Reshaping a nanobody against a Rhizobium toxin

The surface this nanobody covers is a patchwork of helix, loop and a little strand, where acidic side chains lie beside hydrophobic ones. It belongs to the motility quorum-sensing regulator/GCU-specific mRNA interferase toxin of a Rhizobium species.

Target sequence, possibly one domain of the protein: MEKQRPTYDLEAIKLALGSVGTLAMTTSALRDALALGFDRGGIVETIAGMDRRMFYKSMTTFADHRVWQDVYHVPARGMVLYVKFQADVVTEFTVMAFKEK

Starting nanobody: DVQLQASGGGSVQAGGSLRLSCVASQNISSKIVMGWYRQVPGSQRERVALISDGRTIYAGSVEGRFTISRDNAKNSIYLQMNNLKPEDSAVYYCRAALRGSYWGQGTQVTVSS

Backbone model:
């Protein structure tokens, strides 16, 4: 399922992922970010500069229609990034993707 | 599913104080963002205060007057609201980073001149 309205408050995401010590990412998202030249500090800085106008879409996962992921298109370092976030009842906000669009 | 119950609203004269409470039905990690939002009828809900792992942010209109805090042992967050103004009148909701757009019931705060 898809919608054109964010599931999560971006300011809540920025608060949760606001330091290297609190940054939560999947292994694949971190690998892709590192390959683009972003270390953990650079990822945090990129997230801190995000704006609601960068929102692209919200969508459910294939495996669970109750889990929503918010997708942003984020200009950074001369490219446009595909950045995706998820949270649920028992997990904190996690960067699910951080790659070139 | 986790349920959030907000309470502590009421009527108070301008300049007064109230303390709102929000209790979660089960343990929520201190790293999960929790917070307070408010809504005046006919308007969109606005963010008032957020807390995550000891870090906080506030709406500019309440900074210096409101304080969010968290008691993990009680699965609760609080909003201490000082120097209340009529423009603070609203239904206050608490929220955690939960699936979907569930808000639950809020607690009414009414500030009279």
């Amino acid at each position: 399922m898809e919608k054109q309205r964010p599931t999560y408050d971006l300011e809540a995401i920025k608060l949760a992922l606001g330091s290297v010590g609190t940054l939560a990412m999947t292994t694949s998202a971190l690998r892709d970010a590192l390959a683009l030249g972003f270390d953990r500090g650079g990822i945090v800085e990129t997230i801190a500069g995000m704006d609601r106008r960068m929102f692209y879409k919200s969508m459910t996962t294939f495996a669970d229609h109750r889990v929503w992921q918010d997708v942003y298109h984020v200009p950074a370092r001369g490219m446009v990034l595909y950045v995706k976030f998820q949270a649920d009842v028992v997990t904190e906000f996690t960067v699910m993707a951080f790659k070139e669009k | 599913d986790v349920q959030l119950q907000a309470s502590g609203g009421g009527s108070v004269q301008a300049g007064g104080s109230l303390r709102l409470s929000c209790v979660a039905s089960q343990n929520i990690s201190s790293k999960i963002v929790m917070g307070w939002y408010r809504q005046v009828p006919g308007s969109q809900r606005e963010r008032v205060a957020l807390i995550s792992d000891g870090r906080t942010i506030y709406a500019g209109s309440v900074e210096g007057r409101f304080t969010i805090s968290r008691d993990n042992a009680k699965n609760s967050i609080y909003l201490q609201m000082n120097n209340l103004k009529p423009e603070d009148s609203a239904v206050y909701y608490c929220r955690a980073a939960l699936r979907g757009s569930y808000w639950g019931q809020g607690t009414q705060v009414t500030v009279s001149s």

All structures here are models, so every effect on binding is computed rather than measured. Numbering runs sequentially along each chain, without an antibody scheme. Mutations are always in the binder, and each variant is built on and compared with the reference, the best design so far.

1. Does R99->S disrupt association with the target? Result: Yes, severely, the prediction says. In the binder's CDR3, R99 forms salt bridges with target D64 and D88 and rests against R66 and V67. Serine lacks that reach and charge, which may be why the variant has no reliable placement.

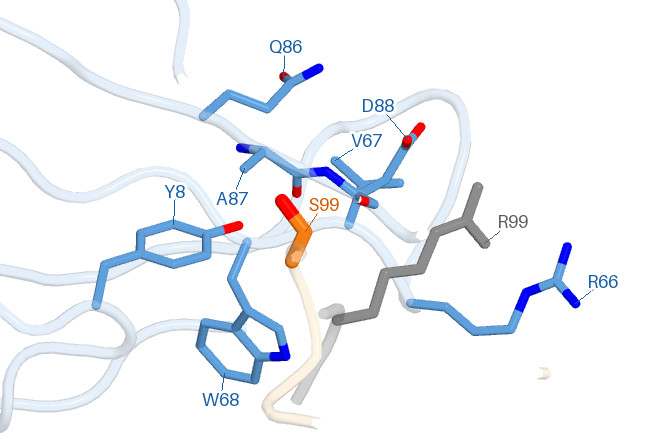
R99->S overlaid on the reference pose near target R66, V67 and D88, with the old side chain gray, the new one orange and target residues blue. Here and below, any dashes link polar atoms that lie close in one sampled model; some don't hold up in repeat predictions, and the text doesn't count them.

2. How does binding shift, if at all, with R55->M? Result: It shifts far downward in the model. This CDR2 arginine hydrogen-bonds to the backbone of target L15. Methionine is long and flexible too, but its side chain cannot donate that bond, and the docking becomes uncertain.

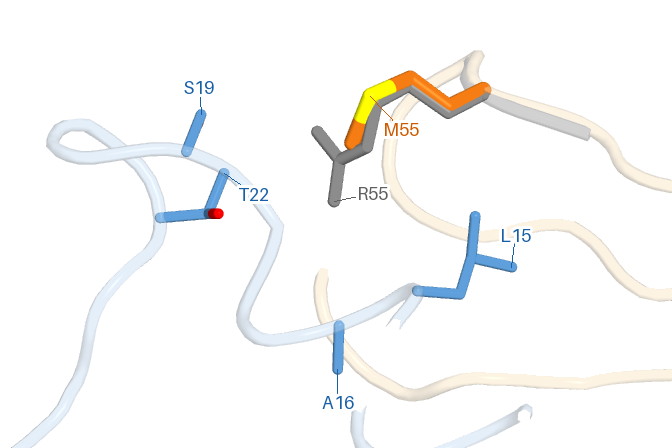
R55->M overlaid on the reference pose beside target L15, A16 and T22.

3. After R99->P, does the binder hold on more or less avidly? Result: Much less avidly, the model suggests. Proline gives up the salt bridges to target D64 and D88 and constrains the CDR3 backbone. Either could explain why no dependable pose emerges.

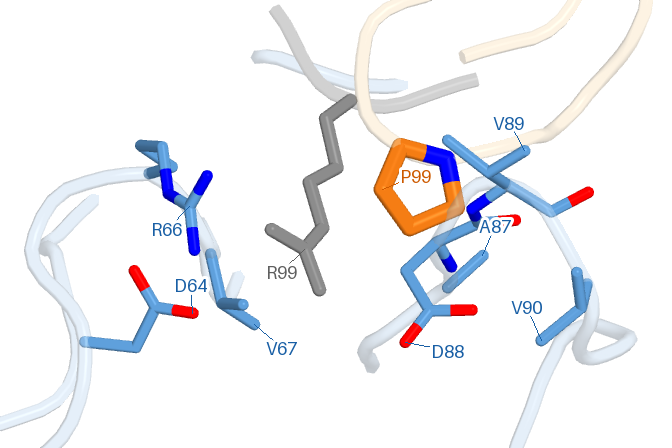
R99->P overlaid on the reference pose near target D64, R66 and D88.

4. Is K31->Y harmful or helpful? Result: Very harmful to predicted binding. K31, in CDR1, lies against target E92, and with tyrosine the model cannot settle on an arrangement. A flexible, positive side chain may suit this acidic neighbor better than a bulky ring.

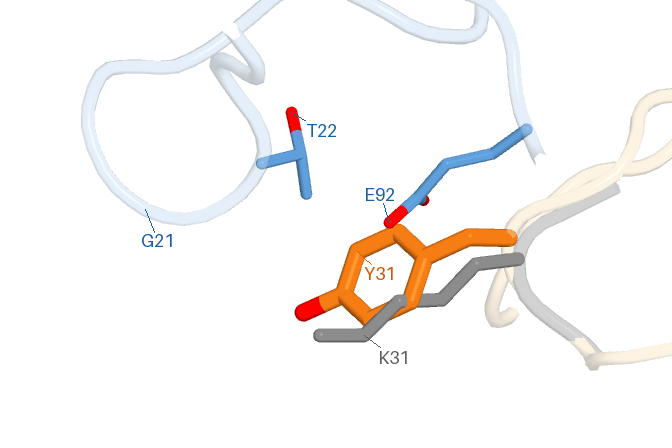
K31->Y overlaid on the reference pose near target T22 and E92.

5. What happens to binding if we go with R55->F? Result: It is predicted to weaken. Like methionine, phenylalanine offers no hydrogen bond to the backbone of target L15, and the binder's position is again in doubt. Hydrophobic bulk seems a poor substitute here.

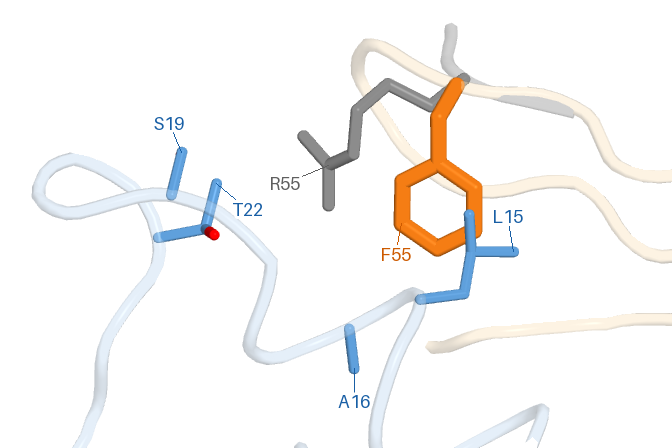
R55->F overlaid on the reference pose beside target L15, A16 and T22.

6. Does S52->V disrupt association? Result: No, the model says association is promoted. Both residues at this CDR2 position touch target L15, but valine meets the leucine with a branched, nonpolar surface, plausibly a better match than serine's hydroxyl. This variant becomes the reference.

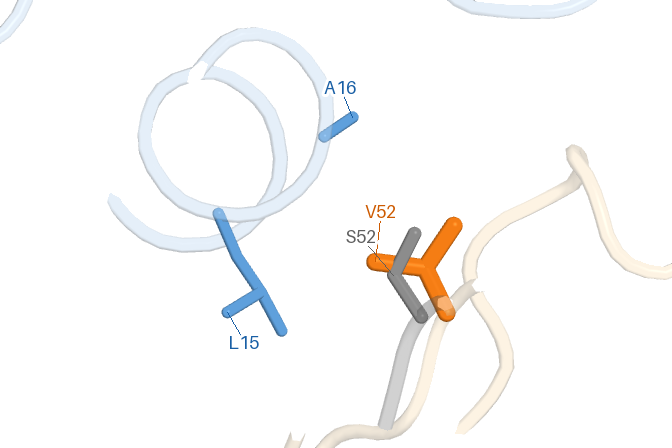
S52->V beside target L15 and A16.

7. How does binding shift with R99->S, now that V52 is present? Result: Sharply downward, by prediction. In this reference R99 only leans on target R66, yet serine still leaves the pose unresolved. Lost salt bridges therefore seem an incomplete explanation, and arginine's length may matter too.

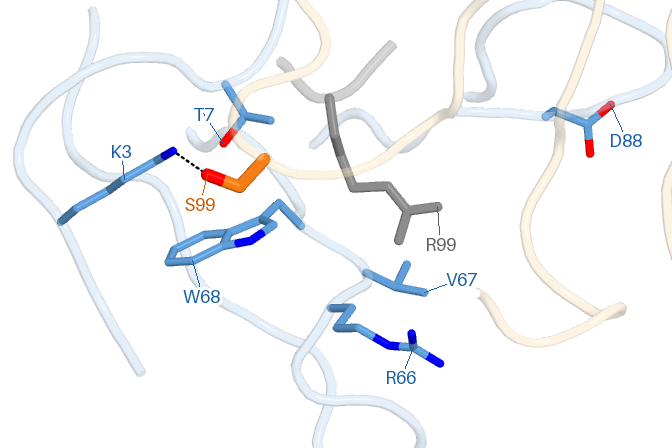
R99->S near target R66, V67 and D88.

8. After A97->V, is the target bound more or less avidly? Result: Less avidly, as modeled. Valine keeps this CDR3 position's contact with target F93, and binder I57 gains one with E11. However, binder V2 and I32 lose target V89, and I32 also loses E92. Branching close to the backbone may nudge the binder out of place.

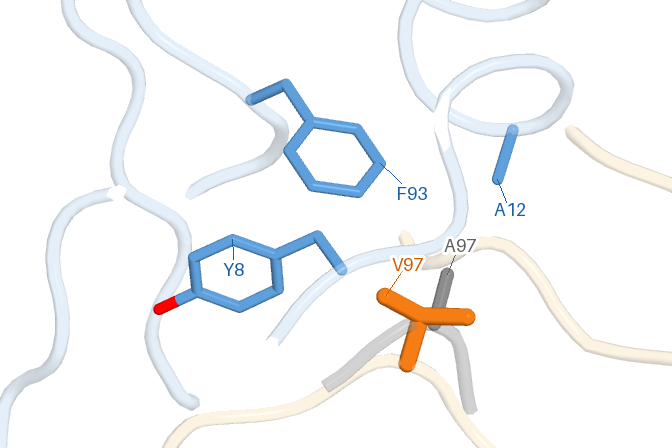
A97->V among target Y8, A12 and F93.

9. Is A97->Q harmful or helpful? Result: Helpful, according to the prediction. Glutamine keeps target F93, reaches A12 and hydrogen-bonds to the backbone of D9. The backbone of binder R99 also gains hydrogen bonds to target Y8 and to the backbones of W68 and A87. These bonds apparently outweigh the contacts that binder V2 loses with V89, and I32 with V89 and T91. Q97 joins V52 in the reference.

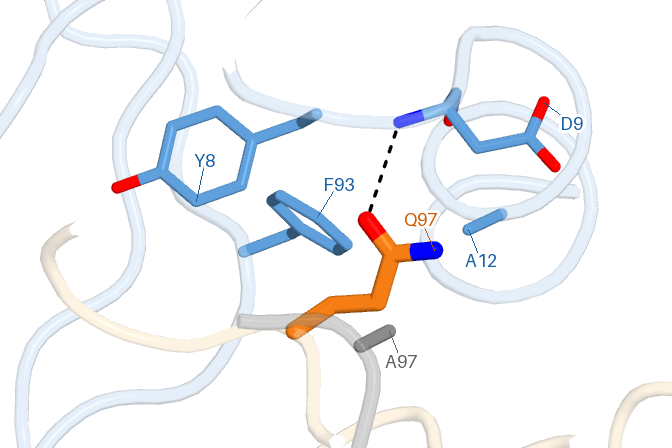
A97->Q among target Y8, D9, A12 and F93.

10. What happens if we go with I32->H? Result: Predicted binding improves. The CDR1 isoleucine only grazes target D88, T91 and E92, whereas histidine hydrogen-bonds to the backbone of D88 and T91. A polar ring seems to make better use of this loop, even though binder Q97 loses contact with target A12. H32 is carried forward with V52 and Q97.

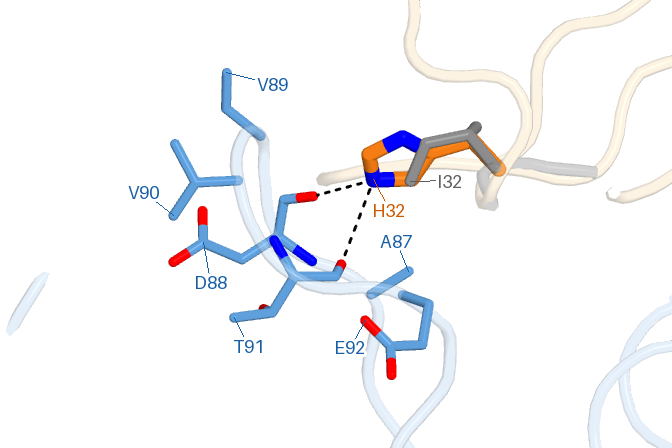
I32->H beside target D88, T91 and E92.

11. Does G100->R disrupt association? Result: Yes, badly, in the model. The CDR3 glycine skims target T7, Y8, R66 and W68, and arginine skims the same residues except R66. Binder S101 trades its packing against T7 for a hydrogen bond to that residue's backbone. These small changes hardly explain the drop, though the loop may need glycine's flexibility.

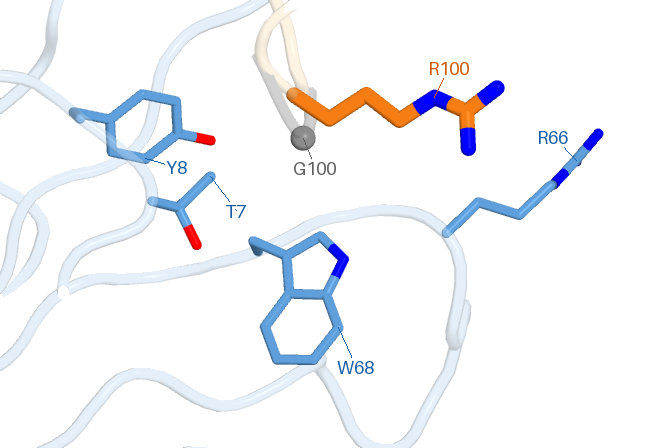
G100->R near target T7, Y8, R66 and W68.

12. How does binding shift with R95->H? Result: The predicted shift is downward. R95, at the start of CDR3, hydrogen-bonds to the backbone of target T7, while histidine, probably too short, makes no lasting contact. Gains elsewhere, including a bond from binder H32 to the backbone of target V89 and a salt bridge from binder R99 to D88, do not compensate.

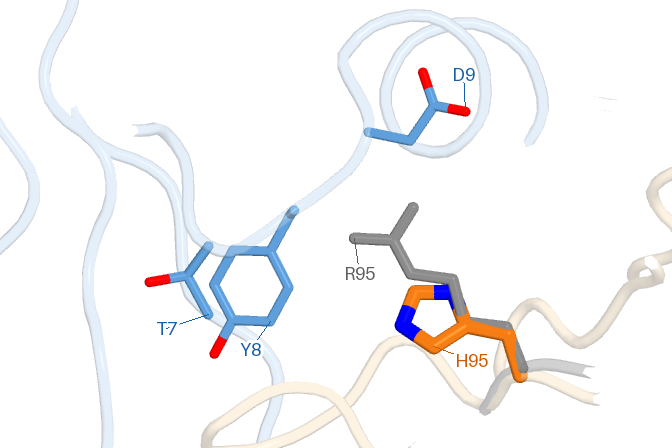
R95->H near target T7, Y8 and D9.

13. After R55->W, is binding more or less avid? Result: Far less avid, the model indicates. R55 now hydrogen-bonds to the backbone of target A16 and touches T22. With tryptophan, no trustworthy pose is found. Its ring can donate a hydrogen bond, but presumably lacks arginine's flexible reach.

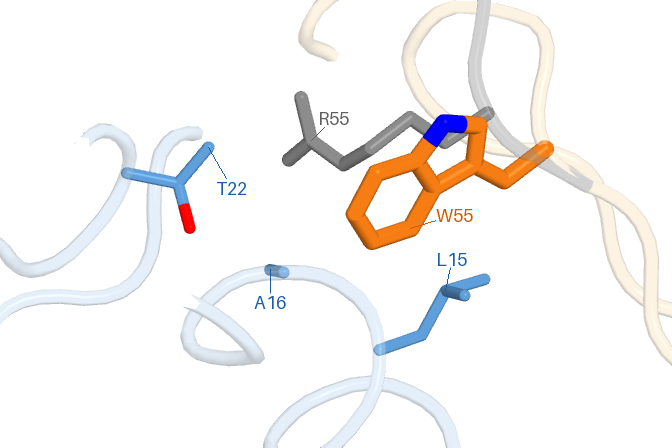
R55->W beside target L15, A16 and T22.

14. Is R95->L harmful or helpful? Result: Very harmful, by prediction. Leucine loses the bond to target T7's backbone and finds no stable partner, and binder S101 slips off T7 as well. Binder V52, R55 and Q97 gain contacts with target A16, L15 and Y8, respectively, but these seem unable to replace the hold on T7.

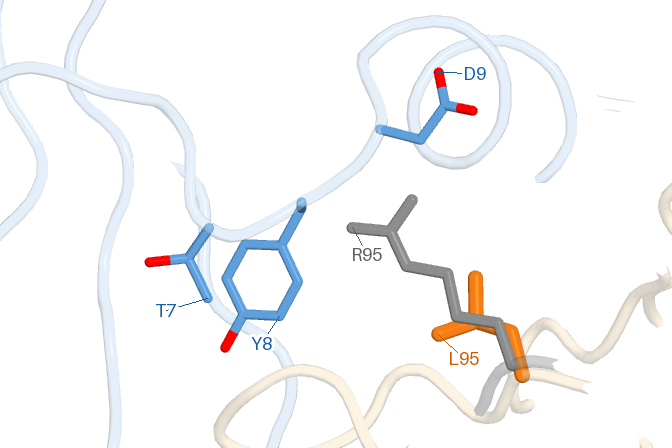
R95->L near target T7, Y8 and D9.

15. What happens if we go with S101->N? Result: Modeled binding gets weaker. This CDR3 serine sits against target T7, while asparagine only brushes T7 and K3. The smaller residue may simply fit better, since the variant falls behind even as binder Q97 regains target A12 and R99 bridges to D88.

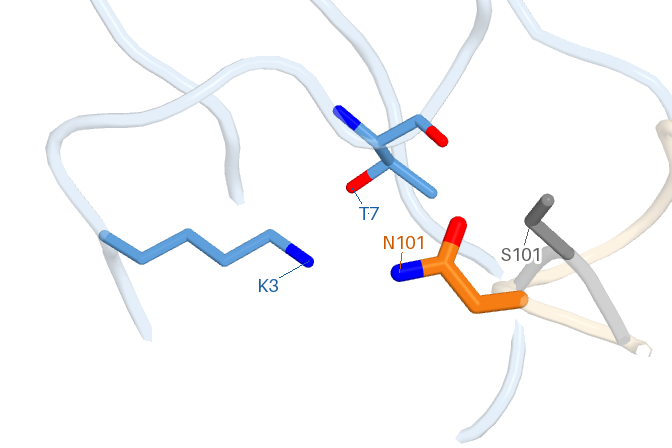
S101->N near target K3 and T7.

16. Does R99->D disrupt association? Result: Yes, the predicted disruption is large. Besides its backbone bonds, R99 here forms a salt bridge with target D64 and lies along R66, V67 and V89. Aspartate might seem a natural partner for R66, but it is short and could be repelled by D64 and D88. The model finds no convincing placement.

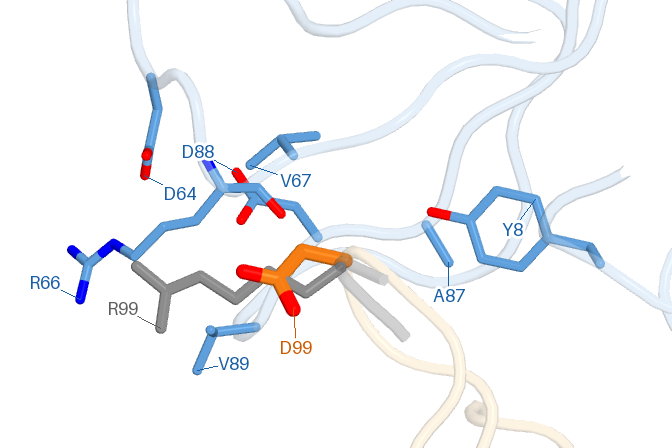
R99->D overlaid on the reference pose near target D64, R66 and D88.

17. How does binding shift with I57->D? Result: It barely shifts in the prediction. Aspartate keeps this CDR2 position's contact with target L15, while binder L50 gains L15 and R99 bridges to target D88. The position may be exposed enough to tolerate a charge. With no clear gain, the reference keeps I57.

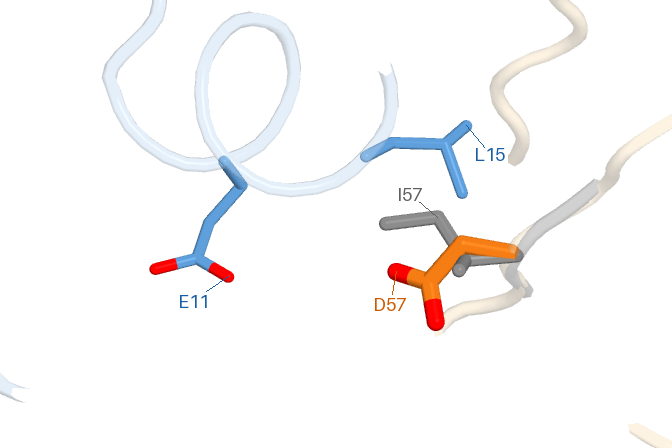
I57->D near target E11 and L15.

18. After V52->A, does the binder hold on more or less avidly? Result: Less avidly, as computed. Alanine still touches target L15, but binder I57 loses that contact and R55 loses its bond to the backbone of target A16. Binder H32 gains only some packing against target T91. Valine's bulk may help seat the surrounding CDR2, consistent with its advantage over serine.

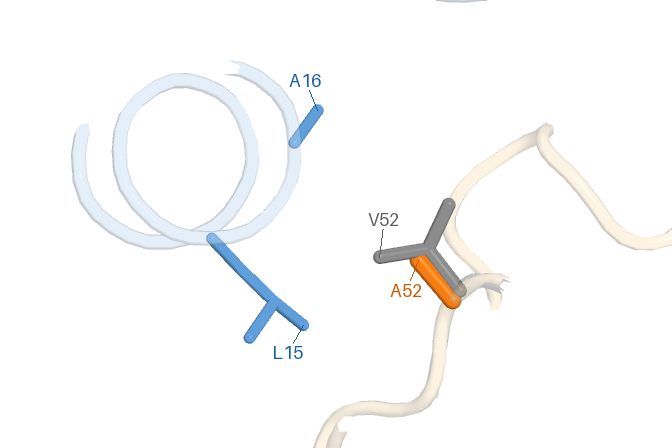
V52->A beside target L15 and A16.

19. Is R55->M harmful or helpful in the current reference? Result: Very harmful to predicted binding. Methionine preserves the contact with target T22, and binder V52 gains one with A16, but the hydrogen bond to A16's backbone is gone. That points to arginine's polar tip as the part that matters.

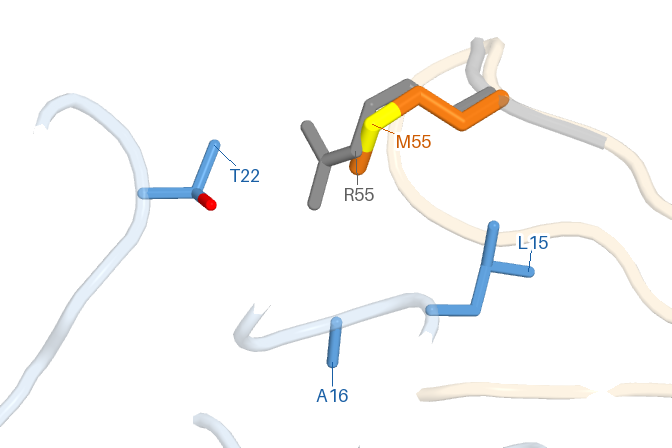
R55->M beside target L15, A16 and T22.

The best design overall carries I32->H, S52->V and A97->Q. It is predicted to bind far better than the starting nanobody, with a confidently modeled interface.

Final sequence: DVQLQASGGGSVQAGGSLRLSCVASQNISSKHVMGWYRQVPGSQRERVALIVDGRTIYAGSVEGRFTISRDNAKNSIYLQMNNLKPEDSAVYYCRAQLRGSYWGQGTQVTVSS

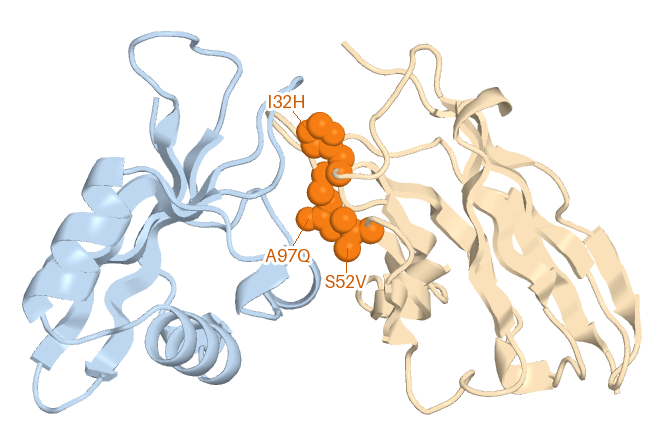
The final complex, with the target pale blue, the binder pale orange and side chains that differ from the start as orange spheres.

So what does this target want? Above all, the predictions favor polar side chains that reach its backbone: binder H32 to target D88 and T91, R55 to A16, R95 to T7 and Q97 to D9. They also favor arginine at binder position 99, which pairs with target D64 while its own backbone bonds to Y8, W68 and A87.

Nonpolar contact has its place on the target's helix, where L15 favors binder V52 over serine or alanine, and binder V33 and L50 cover A12. Framework residues Y37 and R47 engage target D9, although these and V33 and L50 were never varied.

The predictions argue against replacing the arginines at binder positions 55, 95 and 99, since every substitute tried falls behind. They also disfavor tyrosine at 31, valine at 97, and larger residues in place of G100 and S101. Position 57 looks more forgiving, accepting either isoleucine or aspartate.